Designing an antibody Fv against a Microvirus nonstructural protein

Target, a nonstructural protein from Microvirus sp., possibly a single domain (residues unprefixed): MIYNVYVVYDKVAEEAGPPFTAVNDAVAQRMFAQMNIPLSLRSEYDLVRVAFYDSKDMLLSPDSPYCLTQKGKEDSDE

Starting Fv (heavy chain H: and light chain L:, each numbered sequentially): VH: EVQLVESGGGLVQPGGSLRLSCAASGFTFSHKSMSWVRQAPGKGLEWVSVILPDGDIYYADSVKGRFTISRHNSKNTLYLQMNSLRAEDTAVYYCARGDSSIDVWGQGTTVTVSS VL: DIVMTQSPSFLSASVGDRVTITCRASQGITKFLAWYQQKPGKAPKLLIYAASKLQSGVPSRFSGSGSGTEFTLTISSLQPEDFATYYCQQSYSGGGITFGQGTKLEIK

This is the structural model for those sequences.
Amino acid sequence: MIYNVYVVYDKVAEEAGPPFTAVNDAVAQRMFAQMNIPLSLRSEYDLVRVAFYDSKDMLLSPDSPYCLTQKGKEDSDE
Amino acid sequence: EVQLVESGGGLVQPGGSLRLSCAASGFTFSHKSMSWVRQAPGKGLEWVSVILPDGDIYYADSVKGRFTISRHNSKNTLYLQMNSLRAEDTAVYYCARGDSSIDVWGQGTTVTVSS
Amino acid sequence: DIVMTQSPSFLSASVGDRVTITCRASQGITKFLAWYQQKPGKAPKLLIYAASKLQSGVPSRFSGSGSGTEFTLTISSLQPEDFATYYCQQSYSGGGITFGQGTKLEIK
């Protein structure tokens, strides 16, 4: 099974917080939306995918950081 | 050596279909995001689609509903099924590794949509 | 839709010159920007990712800078092999990956 690895990047501090996992981008975006970040400060943070984790072989595969701060995956419903 | 080799390009009439293939080697294919990027003659680069290791898929608006990206991990092969082709789909199609930045490119395969 | 605009569209320079190419985004994209080099008849090649990170195997005369809406690619000492078209690319959103229109660099 693939678990995706994400960070929340603080644009003001120029540093990411600790990584967390989700099964896909939609779940990660829901988790990001539910975080205790004041609504007025939300624009200072980016949700970023940084790796894929394959639980079958226990291998972490890095990927270029991919920003998911926009809403939903409307194009992936197909 | 990391390689991506496209095939399946050709001449097709408007409204027709083609299926592009990309053979990947030299890396663990199932662990990488894979993209298609195209370039019309004399024009710039245009991203087409990406498929992630988790199976999630994204499309450019210009191809949504007409193109289908897929992968066969045990065959190390990426596919692009292109339906309802239009003249503006005429381009060189590149197989590409990555989703935010593309670190490996194939040589490209040419698709020409013409009467 | 994030529009990427490069300037200049065309540039002529001599071997040894310092060359700067600019890319502007229609909205803030943090540092989610890449630069590519494409020679005629060839596939593009990644030079810079994350606005300023040099891709492995790329000569150190290439550098990138910027964040937000304005980005630059710099070639500190132009070589004959740097004749190419250069593209910037944003990746701020998975559904909105777009490229600039390109900058054609010619060597005098």
């Amino acid at each position: 099974m693939i678990y995706n690895v994400y960070v929340v990047y603080d644009k003001v501090a120029e540093e990411a917080g600790p990584p967390f996992t989700a099964v896909n981008d939609a779940v990660a975006q829901r988790m990001f939306a539910q975080m205790n970040i004041p609504l007025s400060l939300r624009s200072e943070y980016d949700l970023v995918r940084v790796a894929f984790y394959d639980s079958k072989d226990m291998l972490l595969s890095p990927d270029s950081p991919y920003c998911l701060t926009q809403k939903g995956k409307e194009d992936s419903d197909e | 050596e990391v390689q991506l080799v496209e095939s399946g390009g050709g001449l097709v009439q408007p409204g027709g279909s083609l299926r592009l293939s990309c053979a990947a080697s030299g890396f663990t294919f199932s662990h990488k995001s894979m993209s298609w990027v195209r370039q019309a003659p004399g024009k710039g680069l245009e991203w087409v689609s990406v498929i992630l290791p988790d199976g999630d898929i994204y499309y450019a608006d210009s191809v949504k509903g007409r193109f289908t990206i897929s992968r066969h991990n045990s065959k190390n092969t990426l596919y692009l099924q292109m339906n309802s082709l239009r003249a503006e789909d005429t381009a060189v199609y590149y197989c590409a590794r990555g989703d935010s930045s593309i670190d490996v490119w194939g040589q490209g395969t040419t698709v020409t949509v013409s009467s | 839709d994030i529009v990427m605009t490069q300037s200049p569209s065309f540039l002529s320079a001599s071997v040894g010159d310092r060359v700067t190419i600019t890319c502007r985004a229609s909205q803030g994209i943090t540092k989610f920007l890449a630069w590519y080099q494409q020679k005629p008849g060839k596939a593009p090649k990644l030079l810079i990712y994350a606005a300023s990170k040099l891709q492995s195997g790329v000569p150190s005369r290439f550098s990138g800078s910027g964040s937000g809406t304005e980005f630059t690619l710099t070639i500190s000492s132009l070589q004959p092999e740097d004749f190419a078209t250069y593209y910037c690319q944003q990746s701020y959103s998975g559904g909105g990956i777009t490229f600039g229109q390109g900058t054609k660099l010619e060597i005098k």

All structures and changes in binding described here come from computation, not from measurement.

1. In the starting design, the first parent, H:Pro53 in CDR-H2 rests on target Ile2 and Phe52, while L:Ser91 in CDR-L3 grazes Cys67. What happens with H:Pro53→Ala and L:Ser91→Gly together? Prediction: affinity falls, and the mutant has no reliable modelled placement. Both mutations trim side chains and add backbone freedom, which may loosen the loops, but their effects cannot be separated.

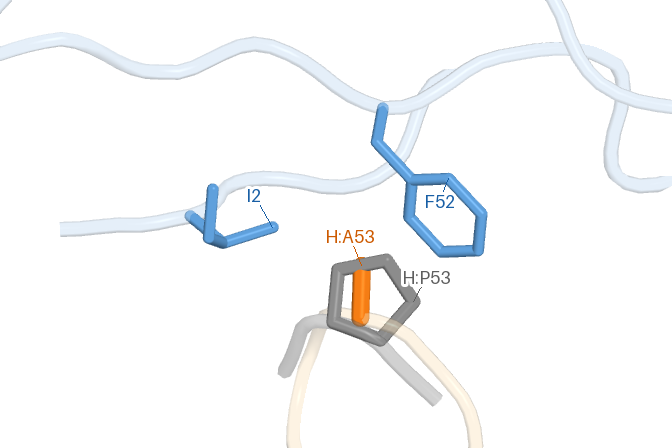
H:Pro53→Ala beside target Ile2 and Phe52, with the old side chain gray, the new one orange and target residues blue. Dashes in these pictures mark polar contacts in a single prediction; some don't hold up in repeat predictions, and the text doesn't count them.

2. L:Phe32 in CDR-L1 lies against target Val48, Pro65 and Cys67. What does L:Phe32→Trp do? Prediction: the mutant binds more tightly and becomes the parent. Tryptophan keeps those contacts, reaches Tyr9 and Asp46, and hydrogen-bonds to Asp46, while L:Tyr92 gives up its own bond there. The larger ring, with its NH donor, probably suits a hydrophobic patch with an acidic edge.

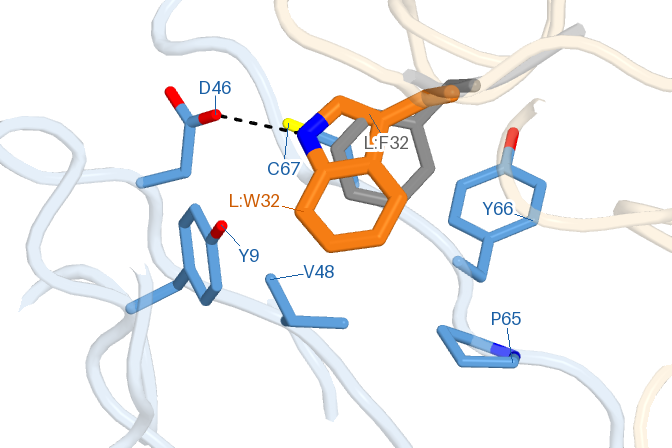
L:Phe32→Trp among target Tyr9, Asp46, Val48, Pro65, Tyr66 and Cys67.

3. H:His31 in CDR-H1 hydrogen-bonds to target Asp54 and Ser61 and touches Leu59, and L:Trp32 covers the patch just described. How does H:His31→Asp fare with L:Trp32→Phe? Prediction: affinity falls sharply, and no dependable complex emerges. The reversal gives up the tryptophan's advantage, and a carboxylate near target Asp54 may add repulsion.

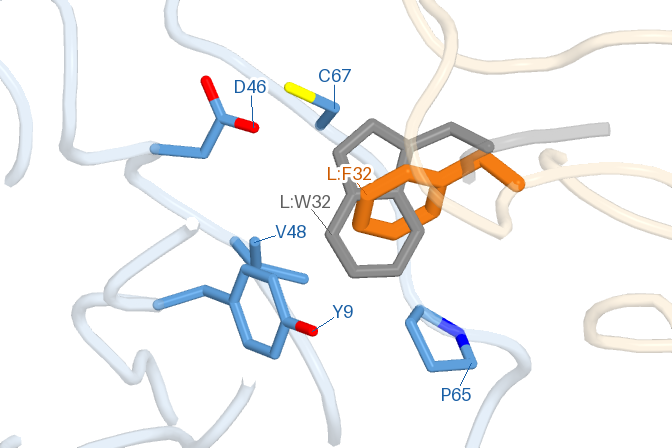
L:Trp32→Phe with target Tyr9, Asp46, Val48, Pro65 and Cys67.

4. H:Asp54 in CDR-H2 hydrogen-bonds to target Asn4 and leans on Asn24. What follows from H:Asp54→Ala? Prediction: the modelled interaction gets weaker. Alanine touches only Ile2, although H:Asp56 picks up contacts with Asn24 and Asp25. A methyl group seems a poor substitute for aspartate beside these polar amides.

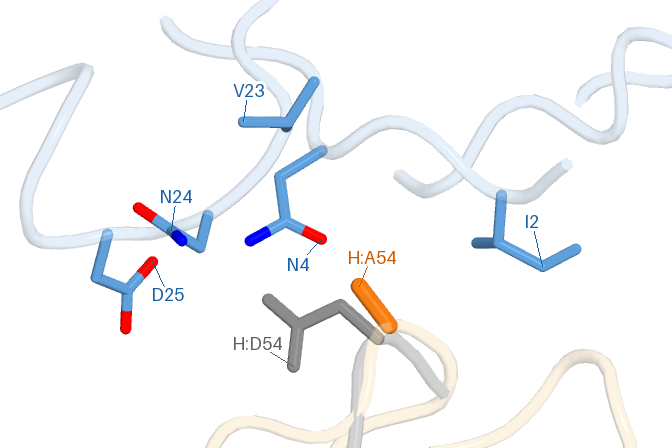
H:Asp54→Ala near target Ile2, Asn4, Asn24 and Asp25.

5. The parent's H:Pro53 sits on target Ile2 and Phe52. What about H:Pro53→His? Prediction: the mutant binds much more weakly, with no trustworthy placement on the target. Proline's compact, nonpolar ring may both fit this surface and hold the loop's shape in a way histidine cannot.

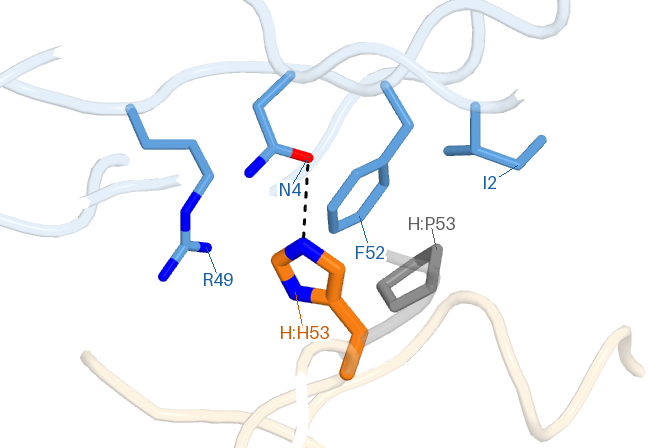
H:Pro53→His with target Ile2, Asn4, Arg49 and Phe52.

6. H:Asp54 bonds to target Asn4, and H:Asp56 lies near the similarly charged Asp25. What comes of H:Asp54→Val plus H:Asp56→Ser? Prediction: the modelled interface deteriorates. Valine touches Ile2 and Asn4 without a hydrogen bond, serine makes no lasting contact, and H:Lys64 gains a salt bridge to target Asp75. Any relief of repulsion may be outweighed by losing H:Asp54, though neither mutation is tested alone.

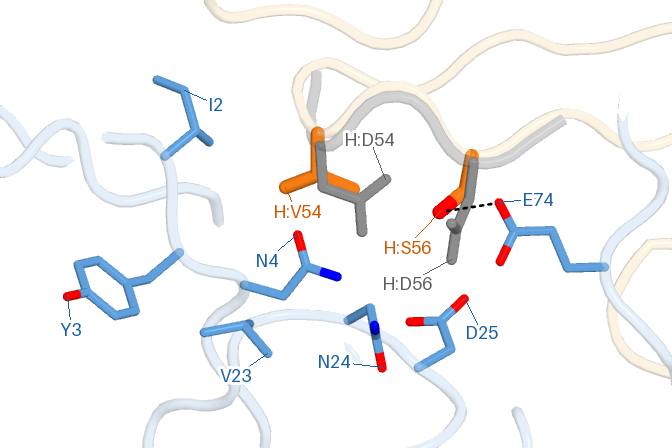
H:Asp54→Val and H:Asp56→Ser near target Ile2, Asn4, Asn24 and Asp25.

7. H:Asp99 in CDR-H3 forms a salt bridge with target Arg49, touches Tyr66 and sits close to Asp63. What is the effect of H:Asp99→Phe? Prediction: affinity is essentially unchanged, and the parent stays. Phenylalanine keeps only the Tyr66 contact. Removing an attraction and a repulsion at once may roughly cancel out.

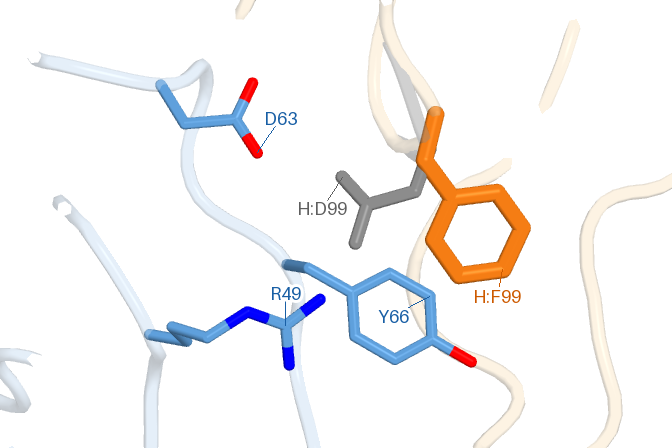
H:Asp99→Phe with target Arg49, Asp63 and Tyr66.

8. L:Trp32 spans target Tyr9, Asp46, Val48, Pro65 and Cys67. How does L:Trp32→Tyr compare? Prediction: this mutation is expected to reduce affinity. Tyrosine still hydrogen-bonds to Asp46 and touches Val48 and Cys67, but misses Tyr9 and Pro65. Since phenylalanine also trails tryptophan, the breadth of the ring probably matters beyond the hydrogen bond.

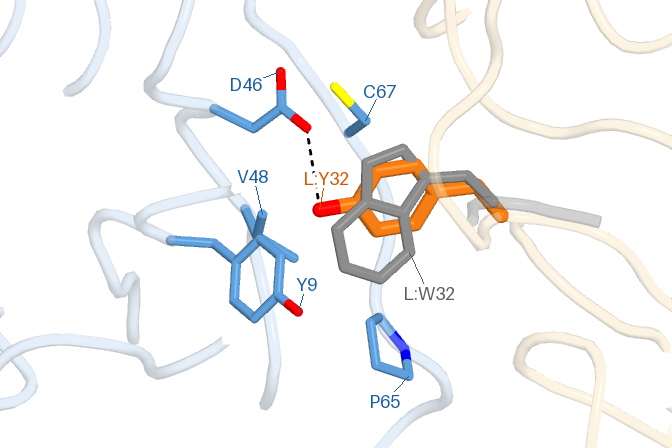
L:Trp32→Tyr with target Tyr9, Asp46, Val48, Pro65 and Cys67.

9. H:Asp54 meets target Asn4 and Asn24. Where does H:Asp54→His lead? Prediction: affinity falls. Histidine retains both the bond to Asn4 and the contact with Asn24, so the contacts do not explain the result. Aspartate's size, charge or influence on the loop may be what counts.

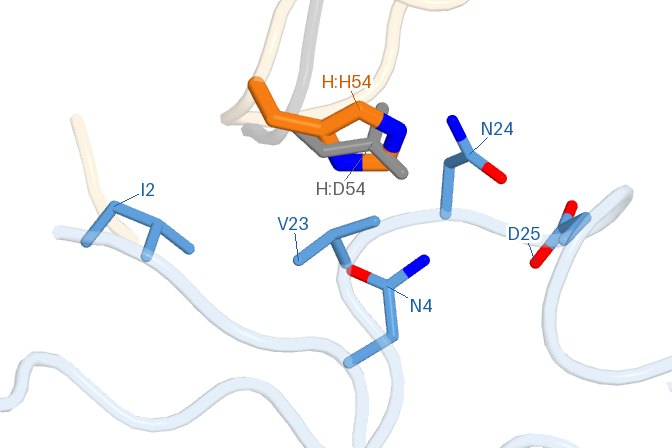
H:Asp54→His near target Ile2, Asn4, Asn24 and Asp25.

10. H:Pro53 contacts target Ile2 and Phe52, and H:Asp54 contacts Asn4 and Asn24. What if H:Pro53→Trp and H:Asp54→Lys are combined? Prediction: the modelled interaction gets far weaker, and the mutant's position is uncertain. Crowding or a distorted CDR-H2 is plausible, but neither mutation can be singled out.

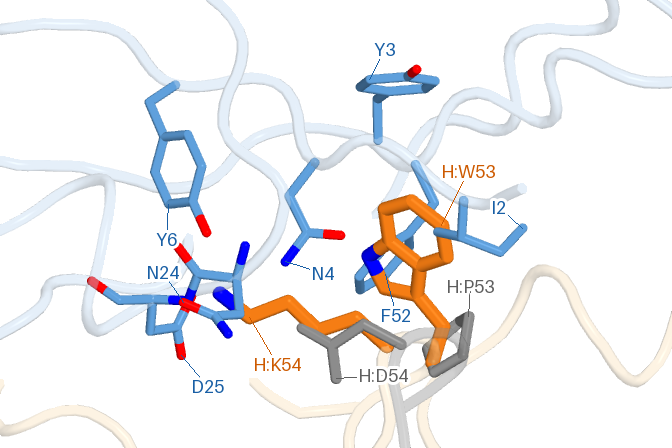
H:Pro53→Trp and H:Asp54→Lys, laid onto the parent's pose, near target Ile2, Asn4, Asn24, Asp25 and Phe52.

11. L:Thr30 in CDR-L1 touches target Tyr9 and Lys11 and hydrogen-bonds to Asp46. What does L:Thr30→Ala bring? Prediction: the mutant binds more weakly. Alanine reaches only Tyr9, and L:Tyr92 bonds to Asp46 instead. Threonine's hydroxyl and branched shape probably suit this partly polar spot.

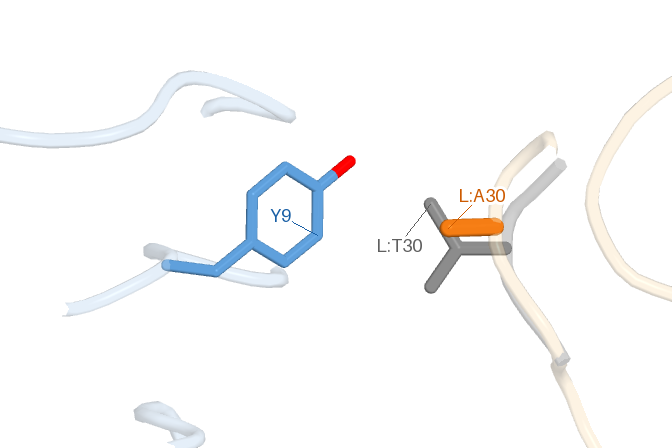
L:Thr30→Ala beside target Tyr9, with the parent laid onto the mutant's pose.

12. In CDR-H1, H:Ser30 has no lasting target contact, while H:His31 bonds to target Asp54 and Ser61 and touches Leu59. How do H:Ser30→Arg and H:His31→Ile fare? Prediction: affinity rises, and this mutant is the new parent. Arginine forms salt bridges with target Asp54 and Asp57, isoleucine lies against Asp54, Leu59 and Ser61, and H:Lys32 gains a bond to Ser61. Charge pairing and nonpolar packing may both help, so the credit goes to the pair.

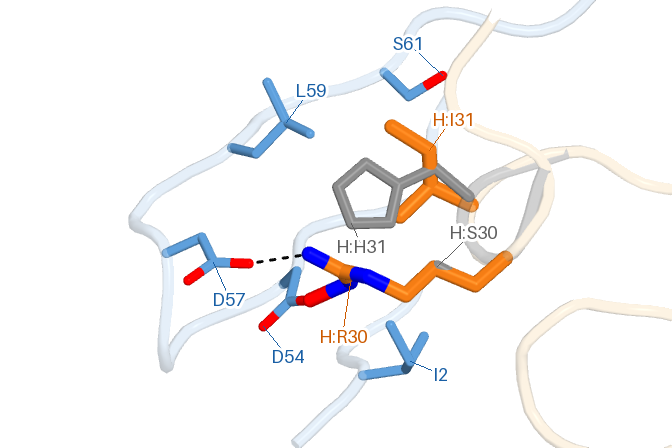
H:Ser30→Arg and H:His31→Ile with target Ile2, Asp54, Asp57, Leu59 and Ser61.

13. H:Ser33 in CDR-H1 hydrogen-bonds to target Asp63, as H:Ser101 in CDR-H3 does to Ser64. What results from H:Ser33→Phe with H:Ser101→Ala? Prediction: the modelled interface deteriorates badly. Phenylalanine presses on Phe52 and Asp63, alanine only skims Ser64, and L:Ser91 loses a backbone bond to Cys67. The missing hydroxyls, the bulky ring beside a carboxylate, or both could be responsible.

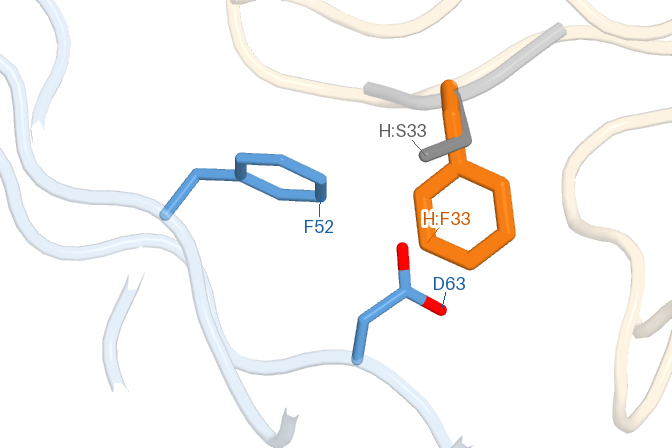
H:Ser33→Phe with target Phe52 and Asp63.

14. The backbone of L:Gly95 in CDR-L3 hydrogen-bonds to target Tyr66. What does L:Gly95→Thr do? Prediction: affinity stays about level, and the parent is kept. Threonine makes no persistent contact, which suggests that the lost bond contributes little.

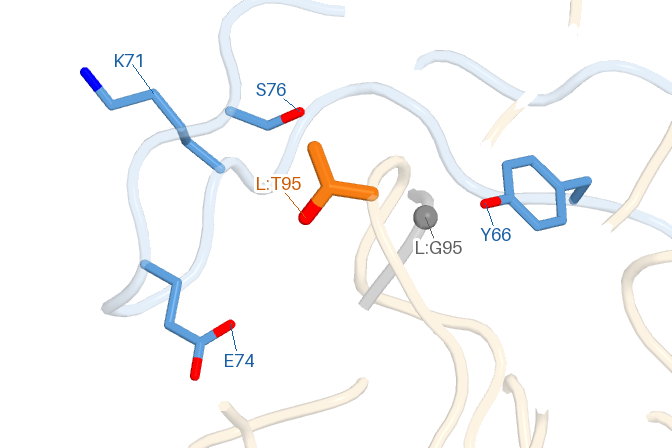
L:Gly95→Thr with target Tyr66, Lys71, Glu74 and Ser76.

15. L:Thr30 still touches target Tyr9 and Lys11 and bonds to Asp46. How about L:Thr30→Met? Prediction: affinity falls. Methionine keeps Tyr9 and Lys11 but loses Asp46, and although L:Tyr92 gains a bond to Asp46, L:Trp32 loses that bond and its Tyr9 contact. With both a smaller and a longer nonpolar residue scoring below it, threonine's short polar side chain looks the better match.

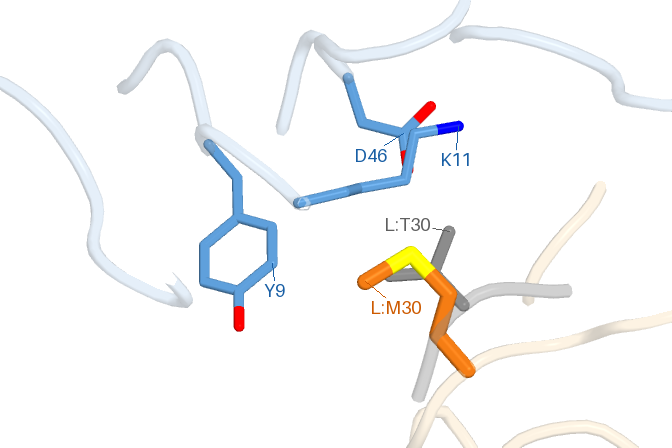
L:Thr30→Met with target Tyr9, Lys11 and Asp46.

16. L:Lys31 in CDR-L1 rests on target Tyr9, and the framework residue L:Tyr49 brushes Pro65. What follows from L:Lys31→Arg and L:Tyr49→Asn? Prediction: the modelled interaction is much the same, so neither is carried forward. Arginine keeps the Tyr9 contact and asparagine just reaches Ser64 and Pro65. A conservative swap and a marginal contact plausibly change little.

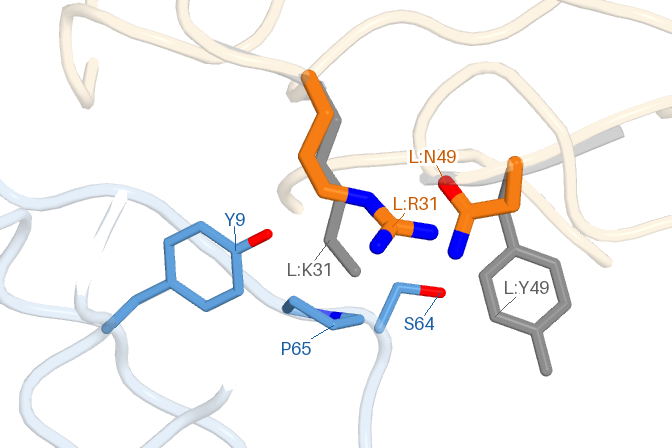
L:Lys31→Arg and L:Tyr49→Asn with target Tyr9, Ser64 and Pro65.

17. H:Gly98 in CDR-H3 makes only glancing contact with target Asp63. What is the effect of H:Gly98→Ile? Prediction: the mutation is expected to enhance affinity, giving a new parent. Isoleucine itself only grazes Pro62, Asp63 and Ser64, but the Fv shifts on the target, and the backbones of H:Asp99 and H:Ser100 gain hydrogen bonds to Ser64. H:Asp99 leaves both Arg49 and Asp63, and H:Lys32 loses its bond to Pro62. The benefit is probably indirect, with a branched residue restraining or reshaping the loop.

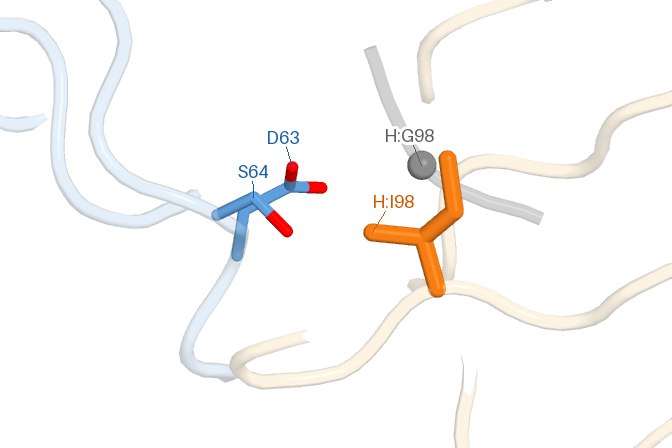
H:Gly98→Ile beside target Asp63 and Ser64.

18. H:Ile102 in CDR-H3 has no regular contact with the target. What happens with H:Ile102→Arg? Prediction: the mutant binds more weakly. Arginine also stays clear of the target, yet H:Ser33 loses its bond to Asp63 and H:Asp99 its backbone pairing with Ser64. Isoleucine may support the loop from within the Fv.

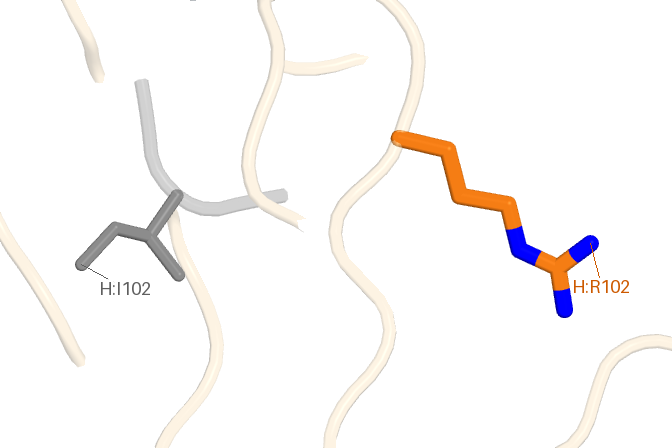
H:Ile102→Arg, with the parent laid onto the mutant's pose and no target residue close enough to draw.

The best design is mutant 17, which carries L:Phe32→Trp, H:Ser30→Arg, H:His31→Ile and H:Gly98→Ile. It is predicted to bind far more tightly than the starting Fv, with a confidently modelled interface.

Final sequence: VH: EVQLVESGGGLVQPGGSLRLSCAASGFTFRIKSMSWVRQAPGKGLEWVSVILPDGDIYYADSVKGRFTISRHNSKNTLYLQMNSLRAEDTAVYYCARIDSSIDVWGQGTTVTVSS VL: DIVMTQSPSFLSASVGDRVTITCRASQGITKWLAWYQQKPGKAPKLLIYAASKLQSGVPSRFSGSGSGTEFTLTISSLQPEDFATYYCQQSYSGGGITFGQGTKLEIK

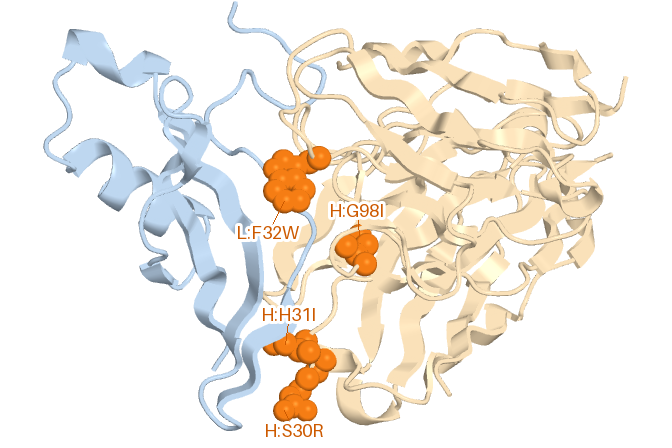
The final complex, with the target pale blue, the Fv pale orange and side chains that differ from the start as orange spheres.

On the heavy chain, the predictions favor a positive charge at H:30 facing target Asp54 and Asp57, together with a branched hydrophobic residue at H:31 against Phe52, Tyr53, Leu59 and Ser61. They favor keeping proline at H:53 on Phe52, aspartate at H:54 by Asn4, and probably serine at H:33 for Asp63. Isoleucines at H:98 and H:102 seem to help the CDR-H3 backbone meet Ser64, while the salt bridge to Arg49 appears dispensable.

On the light chain, they favor the broad ring of tryptophan at L:32 and a small polar threonine at L:30. Both preferences emerge before the shift in pose. In the final model these residues rest on Pro65 and Tyr9, respectively, without their bonds to Asp46, while L:Tyr92 covers Val48, Pro65 and Cys67.

The predictions argue against replacing H:Pro53 or H:Asp54, a smaller ring at L:32, a nonpolar residue at L:30 and arginine at H:102. Aspartate at H:31 and phenylalanine at H:33 are also suspect, though each is seen only alongside another mutation.